Nanobody variants against prefoldin subunit 2

Target, prefoldin subunit 2: MPEIEKKSELNLSQQYNLYKHSLQQLAQKIGDLEVESNEHTLVIETLTNHPSERKCFRMIGGVLVEKSVKEVIPFLKTNQEGLKSTIEQLLRQYKSEEEQFNKWQKDNNVKIVQ

Starting nanobody, numbered sequentially rather than by an antibody scheme: ELQLVESGGGLVQAGGSLTVSCAASGFTISSYIMGWSRQAPGKERELVAYITSDGNINYEDTVKGRFTISRDNAKNTLYLQMNSLKPEDTAMYYCARLTRSWVVPLYWGQGTQVTVSG

Folding the sequences together gives this model.
Amino acid sequence: MPEIEKKSELNLSQQYNLYKHSLQQLAQKIGDLEVESNEHTLVIETLTNHPSERKCFRMIGGVLVEKSVKEVIPFLKTNQEGLKSTIEQLLRQYKSEEEQFNKWQKDNNVKIVQ
Amino acid sequence: ELQLVESGGGLVQAGGSLTVSCAASGFTISSYIMGWSRQAPGKERELVAYITSDGNINYEDTVKGRFTISRDNAKNTLYLQMNSLKPEDTAMYYCARLTRSWVVPLYWGQGTQVTVSG
């Protein structure tokens, strides 16, 4: 009886931490992608007012790579569409896992302290 | 909120030196490509120097060897040391925040005037 209850509480604690960790990882990834998507928006807006032949540079791994505005704008738009799609997928996953977590907490009385 | 406040401009004789500075708030300058743009009367604003988040530095050809960009991350401050100044360097100098990876200025301060006489 006491050992069964201890194992049950330990299993609940382990499961709680697994849910919390997974939600934290999802939130961090969503936030990182949102920052990247916002940067794409700002760069696209700035470059749209420039001549298509104007050169611009991108830093990749400490190396500056030359590109033209006409090749950069379509690349950024396509990239941003992919970012937004991935963000939407991760938000749905976050919401689904959050609902599972809330149901699990309710079913196991995790929020009630004895 | 993002703020960029330039200072240190003034009148200097040709061949002289001047340092302008930019106090940044609302973000950490070491996380972004930071730069200096200038705008002479009747001309477009041009990026003349920038420093990337990992410390790589680039200069426009017309200022190479005369200008030095640097930053003090502890003070969140960007600098431009200008030596061997010429009358054609006369401009409003703007601190610029670019992006994390693209050399595209997105935000500027109000600028500080540098006037080179003689």

All structures here were modeled, and every verdict on binding is a prediction drawn from them, not a measurement.

Trial 1. The mutation S101D, in CDR3, had a positive predicted effect and entered the baseline. Ser101 had formed a backbone-to-backbone hydrogen bond with Met59 on a target strand, and Asp101 kept it. The contacts therefore did not explain the gain, although a negative charge may have suited the neighborhood of target Arg58.

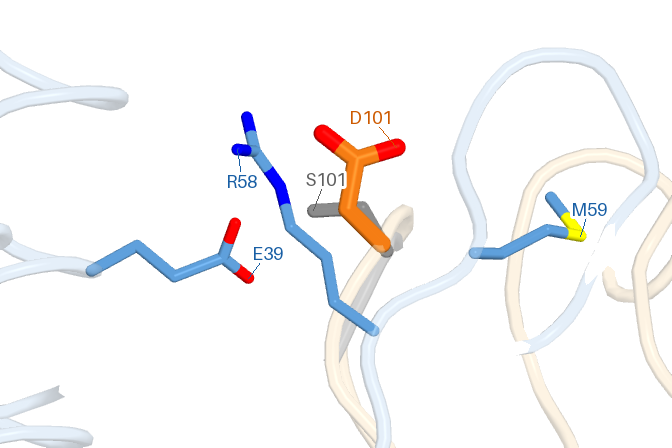
S101D is shown with the old side chain in gray, the new one in orange, and target Glu39, Arg58 and Met59 in blue. The close-ups each come from a single predicted structure, whose polar contacts are dashed; only those that persist from model to model count as bonds in the text.

Trial 2. For I33T, in CDR1, the predicted effect was strongly negative. Ile33 had made no consistent contact with the target, yet with the smaller, more polar threonine the nanobody could not be placed reliably. No lost contact accounted for this, and Ile33 stayed.

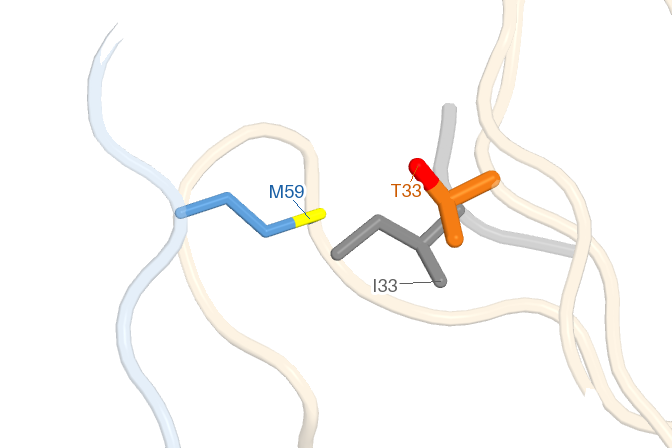
The I33T site is shown with target Met59.

Trial 3. Y107P, at the end of CDR3, was strongly negative in the prediction. Tyr107 had rested against Leu42 on a target helix, whereas the variant had no dependable binding geometry. Proline restricts the backbone and lacks an amide hydrogen, so it may have distorted the loop as a whole.

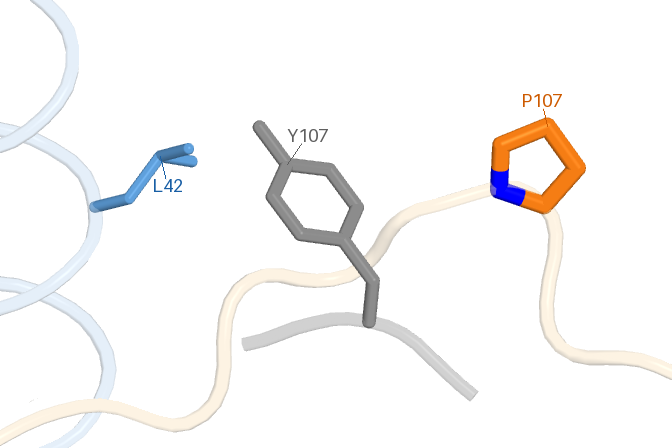
Y107P is laid onto the earlier design's pose, beside target Leu42.

Trial 4. The CDR3 mutation L106Y gave a negative predicted effect. Leu106 had fitted against target Leu42 and Val43, while Tyr106 reached only Leu42. A salt bridge appeared between framework Glu44 and target Arg54 but did not offset the change. The flat ring probably matched this helical surface less well than a branched aliphatic side chain.

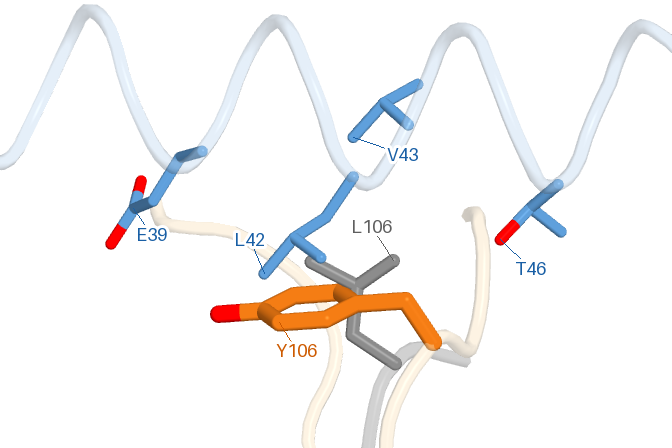
L106Y appears with target Glu39, Leu42, Val43 and Thr46.

Trial 5. With V103Y, also in CDR3, the predicted effect was strongly negative. Val103 had both lain against target Phe57 and hydrogen-bonded to it, backbone to backbone. The tyrosine variant was not docked with confidence. Valine favors an extended backbone and takes little room, which may have suited this close pairing with the target strand.

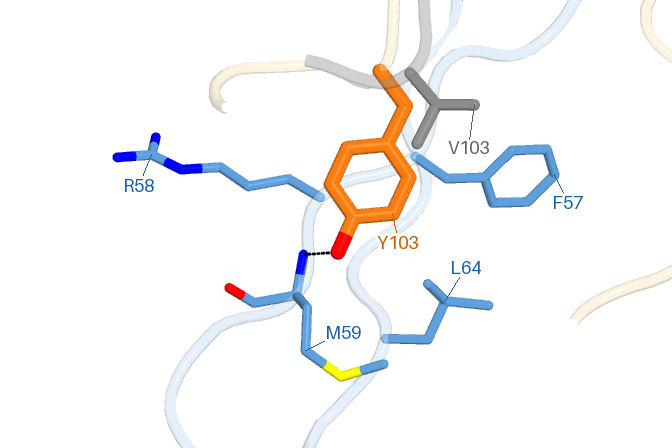
V103Y is drawn alongside target Phe57, Arg58, Met59 and Leu64.

Trial 6. L106M had a negative predicted effect. The model no longer settled on a bound arrangement, so nothing could be said about what replaced the contacts of Leu106 with target Leu42 and Val43. Methionine is hydrophobic too, but unbranched and more flexible, which suggested that shape mattered here.

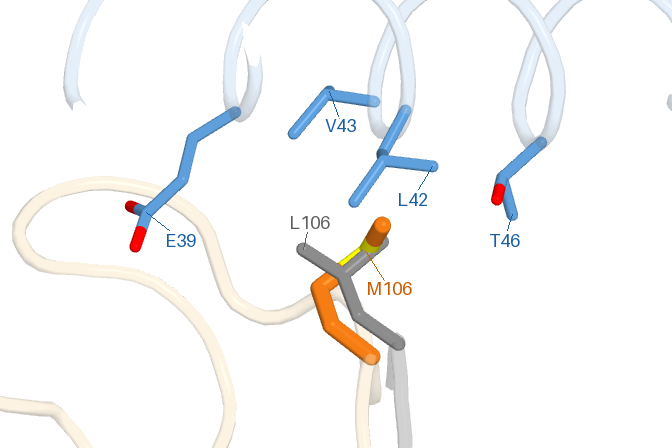
The view of L106M includes target Glu39, Leu42, Val43 and Thr46.

Trial 7. W102A and P105S were made together in CDR3, and their predicted effect was strongly negative. Trp102 had spanned target Arg58, Val72, Phe75 and Leu76, while Pro105 had only grazed target Thr46. The double mutant yielded no trustworthy complex. Loss of the large indole was a plausible cause, but removing proline could also have loosened the loop, and the trial did not separate the two.

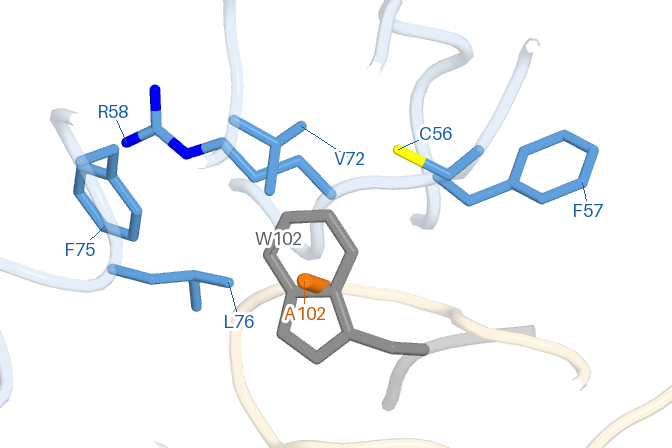
W102A is shown among target Cys56, Phe57, Arg58, Val72, Phe75 and Leu76.

Trial 8. Combining V103L with L106Q produced a strongly negative predicted effect. Val103 had paired with target Phe57 and Leu106 had covered target Leu42 and Val43, but the variant's placement was uncertain. A longer side chain at the strand, a polar amide on the hydrophobic helix patch, or both could have been responsible.

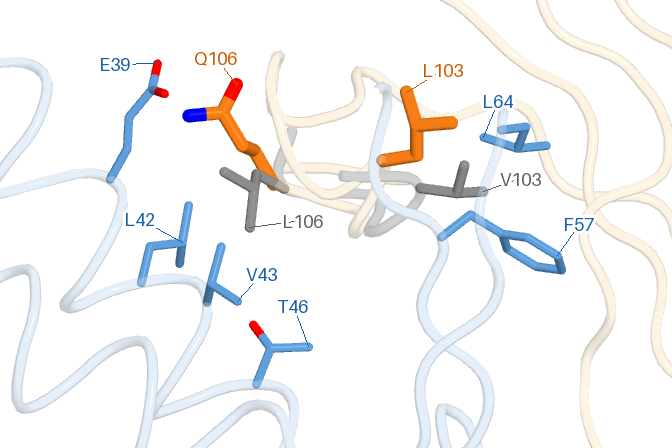
V103L and L106Q appear with target Glu39, Leu42, Val43, Thr46, Phe57 and Leu64.

Trial 9. The predicted effect of W102E was negative. Tryptophan had covered target Arg58, Val72, Phe75 and Leu76, and no reliable bound structure emerged with glutamate. A carboxylate could in principle pair with the arginine, but it was probably a poor substitute for a broad ring on this mostly nonpolar surface.

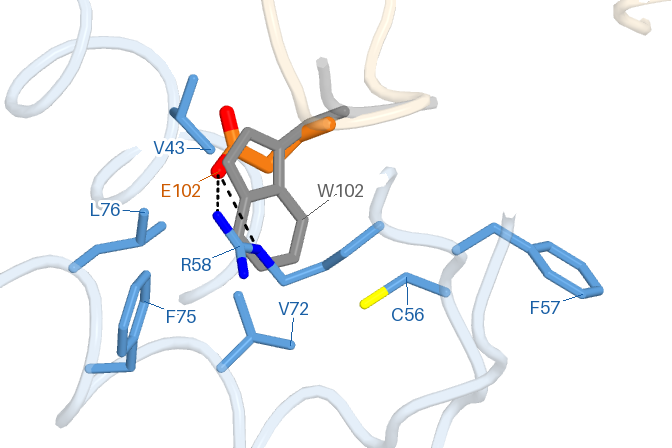
W102E is drawn with target Val43, Cys56, Phe57, Arg58, Val72, Phe75 and Leu76.

Trial 10. In CDR1, Y32H came out negative in the prediction. Tyr32 had made only glancing contact with target Glu39, and His32 did the same, so the contacts left the result unexplained. The baseline still carried S101D alone.

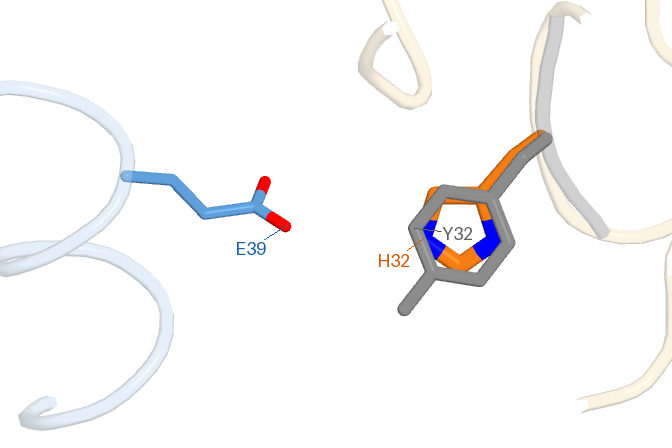
Y32H is shown next to target Glu39.

Trial 11. T99S, in CDR3, had a positive predicted effect and joined S101D in the baseline. Ser99 lay against target Glu39 as Thr99 had. Elsewhere in the loop, Trp102 gained contact with target Lys67, and Leu106 with target Glu39. Dropping the methyl group while keeping the hydroxyl may have let CDR3 settle more closely onto the target.

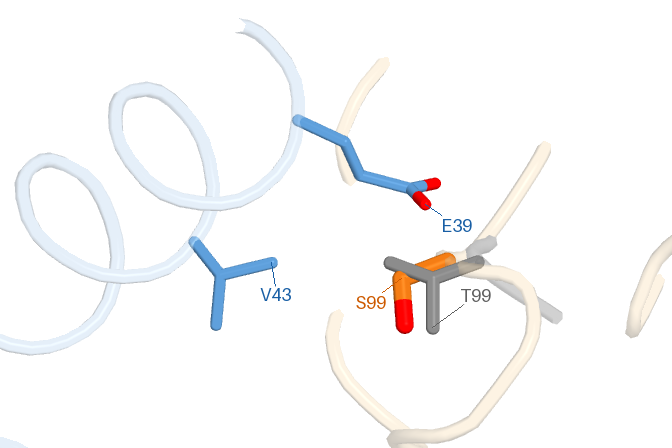
T99S appears with target Glu39 and Val43.

Trial 12. V103Y was repeated on the updated baseline, where its predicted effect was negative. Tyr103 kept the backbone hydrogen bond to target Phe57, but its side-chain contact shifted from Phe57 to Met59. Binder Asp101 gained a salt bridge to target Arg58 while losing its backbone bond to Met59. Binder Trp102 picked up target Phe57, but in CDR2, Tyr50 and Thr52 lost target Leu64 and Met59, respectively. The ring seemed to fit only at the expense of strand pairing and nearby packing.

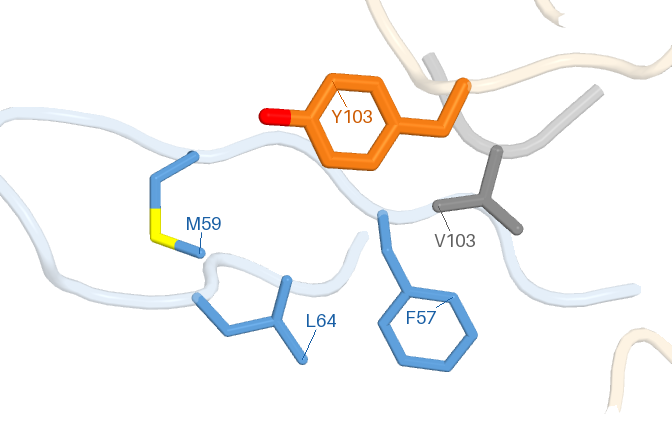
V103Y is shown with target Phe57, Met59 and Leu64.

Trial 13. For L106E, the prediction was strongly negative. Leu106 had contacted target Glu39, Leu42 and Val43. Glu106 retained packing only with Leu42 and brought its negative charge close to that of Glu39. Charge repulsion probably added to the cost of losing hydrophobic contact.

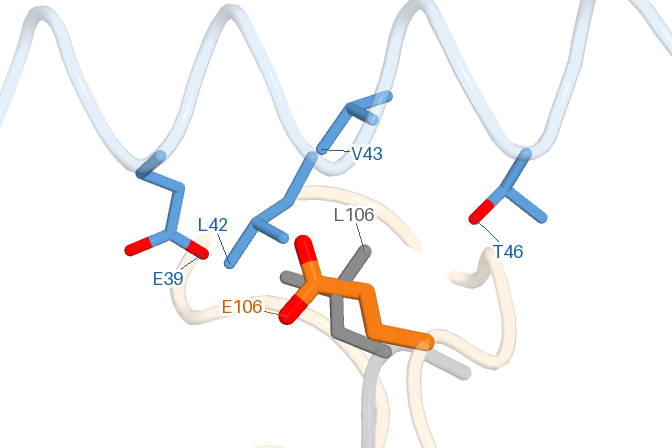
L106E is drawn beside target Glu39, Leu42, Val43 and Thr46.

Trial 14. The mutation D101I had a negative predicted effect. Ile101 preserved the backbone hydrogen bond to target Met59 and leaned on target Arg58, while binder Leu106 lost contact with target Glu39. Serine, aspartate and isoleucine had all supported the same backbone bond, so the preference for aspartate may have reflected its charge or its influence on loop shape.

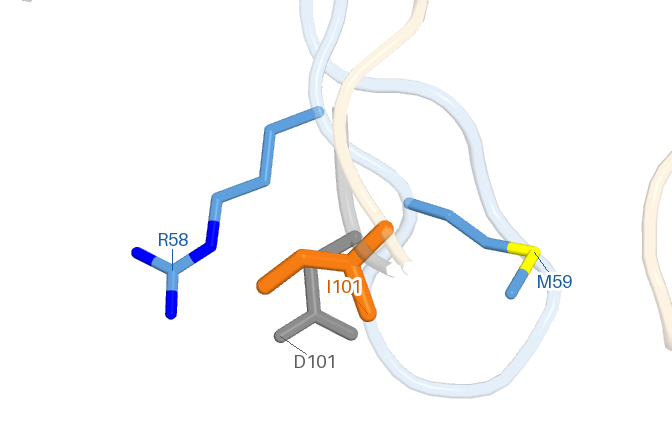
D101I appears with target Arg58 and Met59.

Trial 15. I33T in CDR1 and D54N in CDR2 together had a strongly positive predicted effect, and both were carried into the baseline. Ile33 had only brushed target Met59, whereas Thr33 sat against it. Asp54 had skimmed target Met59, Gly61 and Gly62, and Asn54 made no lasting contact. In CDR3, Trp102 gained target Phe57 and Val103 gained target Met59, while binder Tyr50 and Thr52 gave up their packing against Leu64 and Met59. Contact with the target strands thus seemed to shift from CDR2 toward CDR1 and CDR3. I33T alone had been strongly negative before T99S, and D54N was not tested alone, so neither mutation could take the credit.

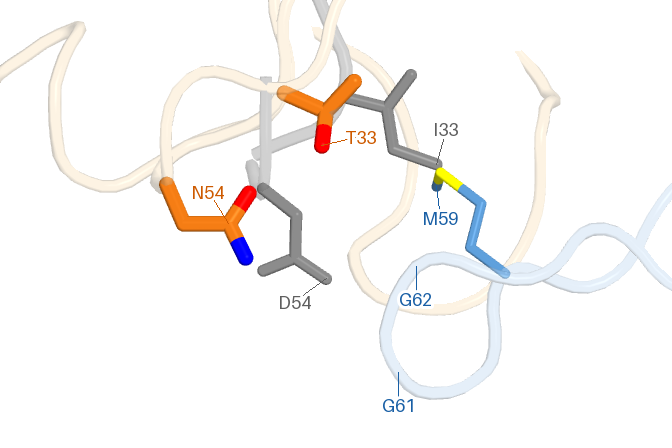
I33T and D54N are shown with target Met59, Gly61 and Gly62.

Trial 16. With R100N, in CDR3, the predicted effect was negative. Arg100 had hydrogen-bonded to target Glu39 through its backbone. Asn100 kept that bond and added further hydrogen bonding and packing with the same residue, so the contacts did not explain the decline. One possibility was that arginine's positive charge had helped at longer range near this acidic residue.

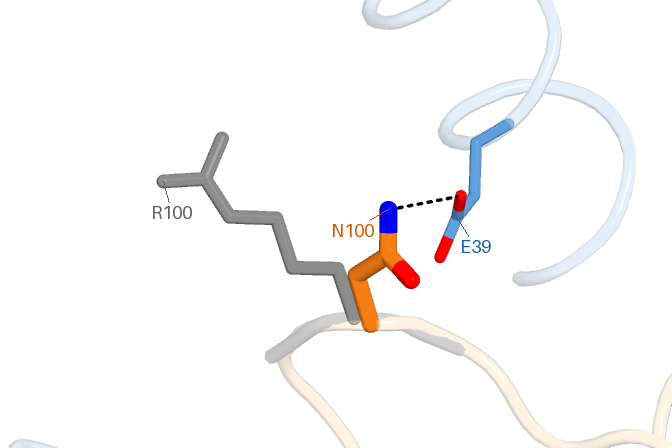
R100N is drawn with target Glu39.

Trial 17. Y107L was about neutral in the prediction, and the baseline kept tyrosine. Tyr107 had touched target Leu42, while Leu107 had no stable partner on the target. That contact therefore appeared dispensable, which supported the reading that proline in trial 3 had acted through the backbone.

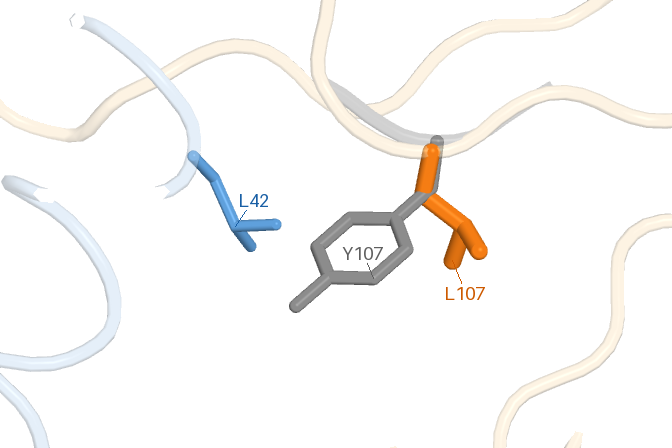
Y107L appears beside target Leu42.

Trial 18. The predicted effect of T33F was strongly negative. Phe33 contacted target Met59 as Thr33 had, and binder Tyr50 and Thr52 regained target Leu64 and Met59, but binder Val103 lost its hold on Met59. This partly reversed the rearrangement of trial 15, suggesting that the bulky ring kept CDR3 from sitting as closely against the strand.

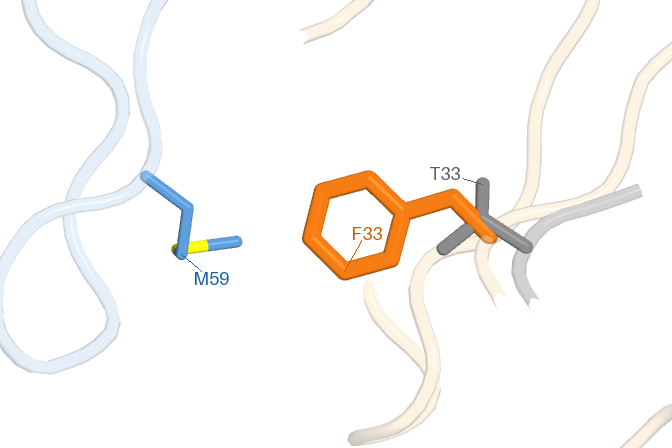
T33F is shown with target Met59.

Trial 19. Pairing Y50I in CDR2 with V103L in CDR3 gave a negative predicted effect. Tyr50 had been in marginal contact with target Met59 and Leu64, and Ile50 packed against Met59. Leu103 kept the backbone bond and side-chain contact with target Phe57 but exchanged Met59 for Arg58. Binder Asn58 gained target Leu64, and binder Thr33 lost target Met59. As in trial 12, binder Asp101 traded its backbone bond to Met59 for a salt bridge to target Arg58. The parallel hinted that extra bulk at position 103 disturbed strand pairing, though the two mutations were not separated.

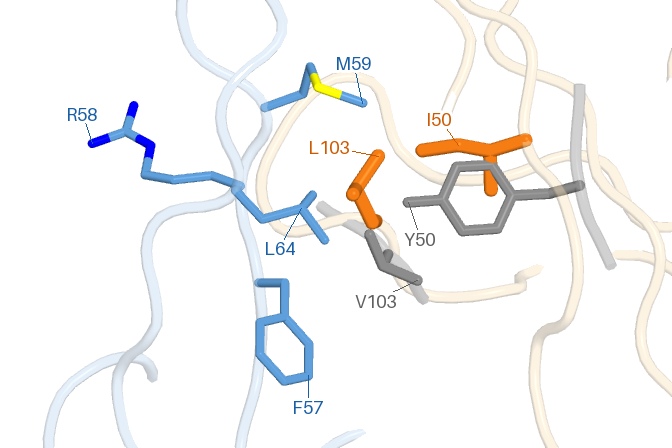
Y50I and V103L are drawn with target Phe57, Arg58, Met59 and Leu64.

The best design overall was the baseline from trial 15, carrying I33T, D54N, T99S and S101D. Relative to the starting nanobody, their combined predicted effect was strongly positive, and the interface was modeled with confidence.

Final nanobody: ELQLVESGGGLVQAGGSLTVSCAASGFTISSYTMGWSRQAPGKERELVAYITSNGNINYEDTVKGRFTISRDNAKNTLYLQMNSLKPEDTAMYYCARLSRDWVVPLYWGQGTQVTVSG

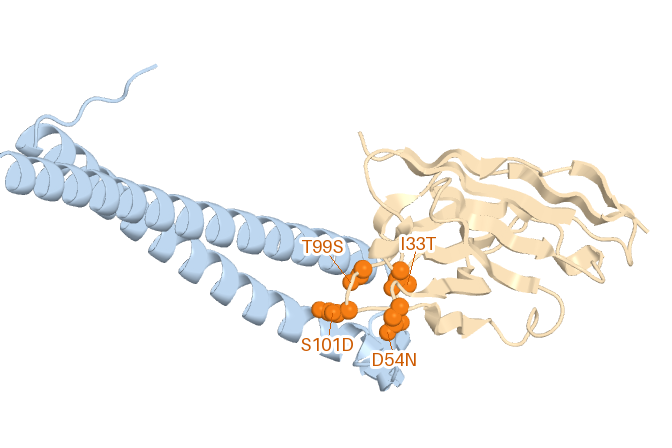
The whole final complex is shown with the target in pale blue, the binder in pale orange, and the side chains that differ from the start as orange spheres.

Against this target, the predictions favored an interface carried mainly by CDR3, with backbone hydrogen bonds from Asp101 to target Met59, Val103 to target Phe57, and Arg100 to target Glu39. Around these bonds they favored hydrophobic side chains of particular shapes. The large aromatic Trp102 covered target Cys56, Phe57, Arg58, Val72, Phe75 and Leu76. The compact Val103 fitted against target Phe57 and Met59, and the branched Leu106 against target Glu39, Leu42 and Val43. Binder Val104 met target Val43 and Thr46, and framework Glu44 formed a salt bridge with target Arg54, although neither position was varied.

At the binder's supporting positions, the predictions preferred a small serine at 99, arginine over asparagine at 100, aspartate at 101, and tyrosine over histidine at 32. Threonine at 33, against target Met59, was favored only in the design that also carried Asn54 and Ser99. Position 107 accepted leucine as well as tyrosine. The predictions argued against removing the ring at 102, placing a bulky aromatic at 33 or 103, introducing proline at 107, and replacing Leu106, especially with an acid close to target Glu39. Variants that gained a salt bridge while giving up backbone pairing or hydrophobic fit were also disfavored.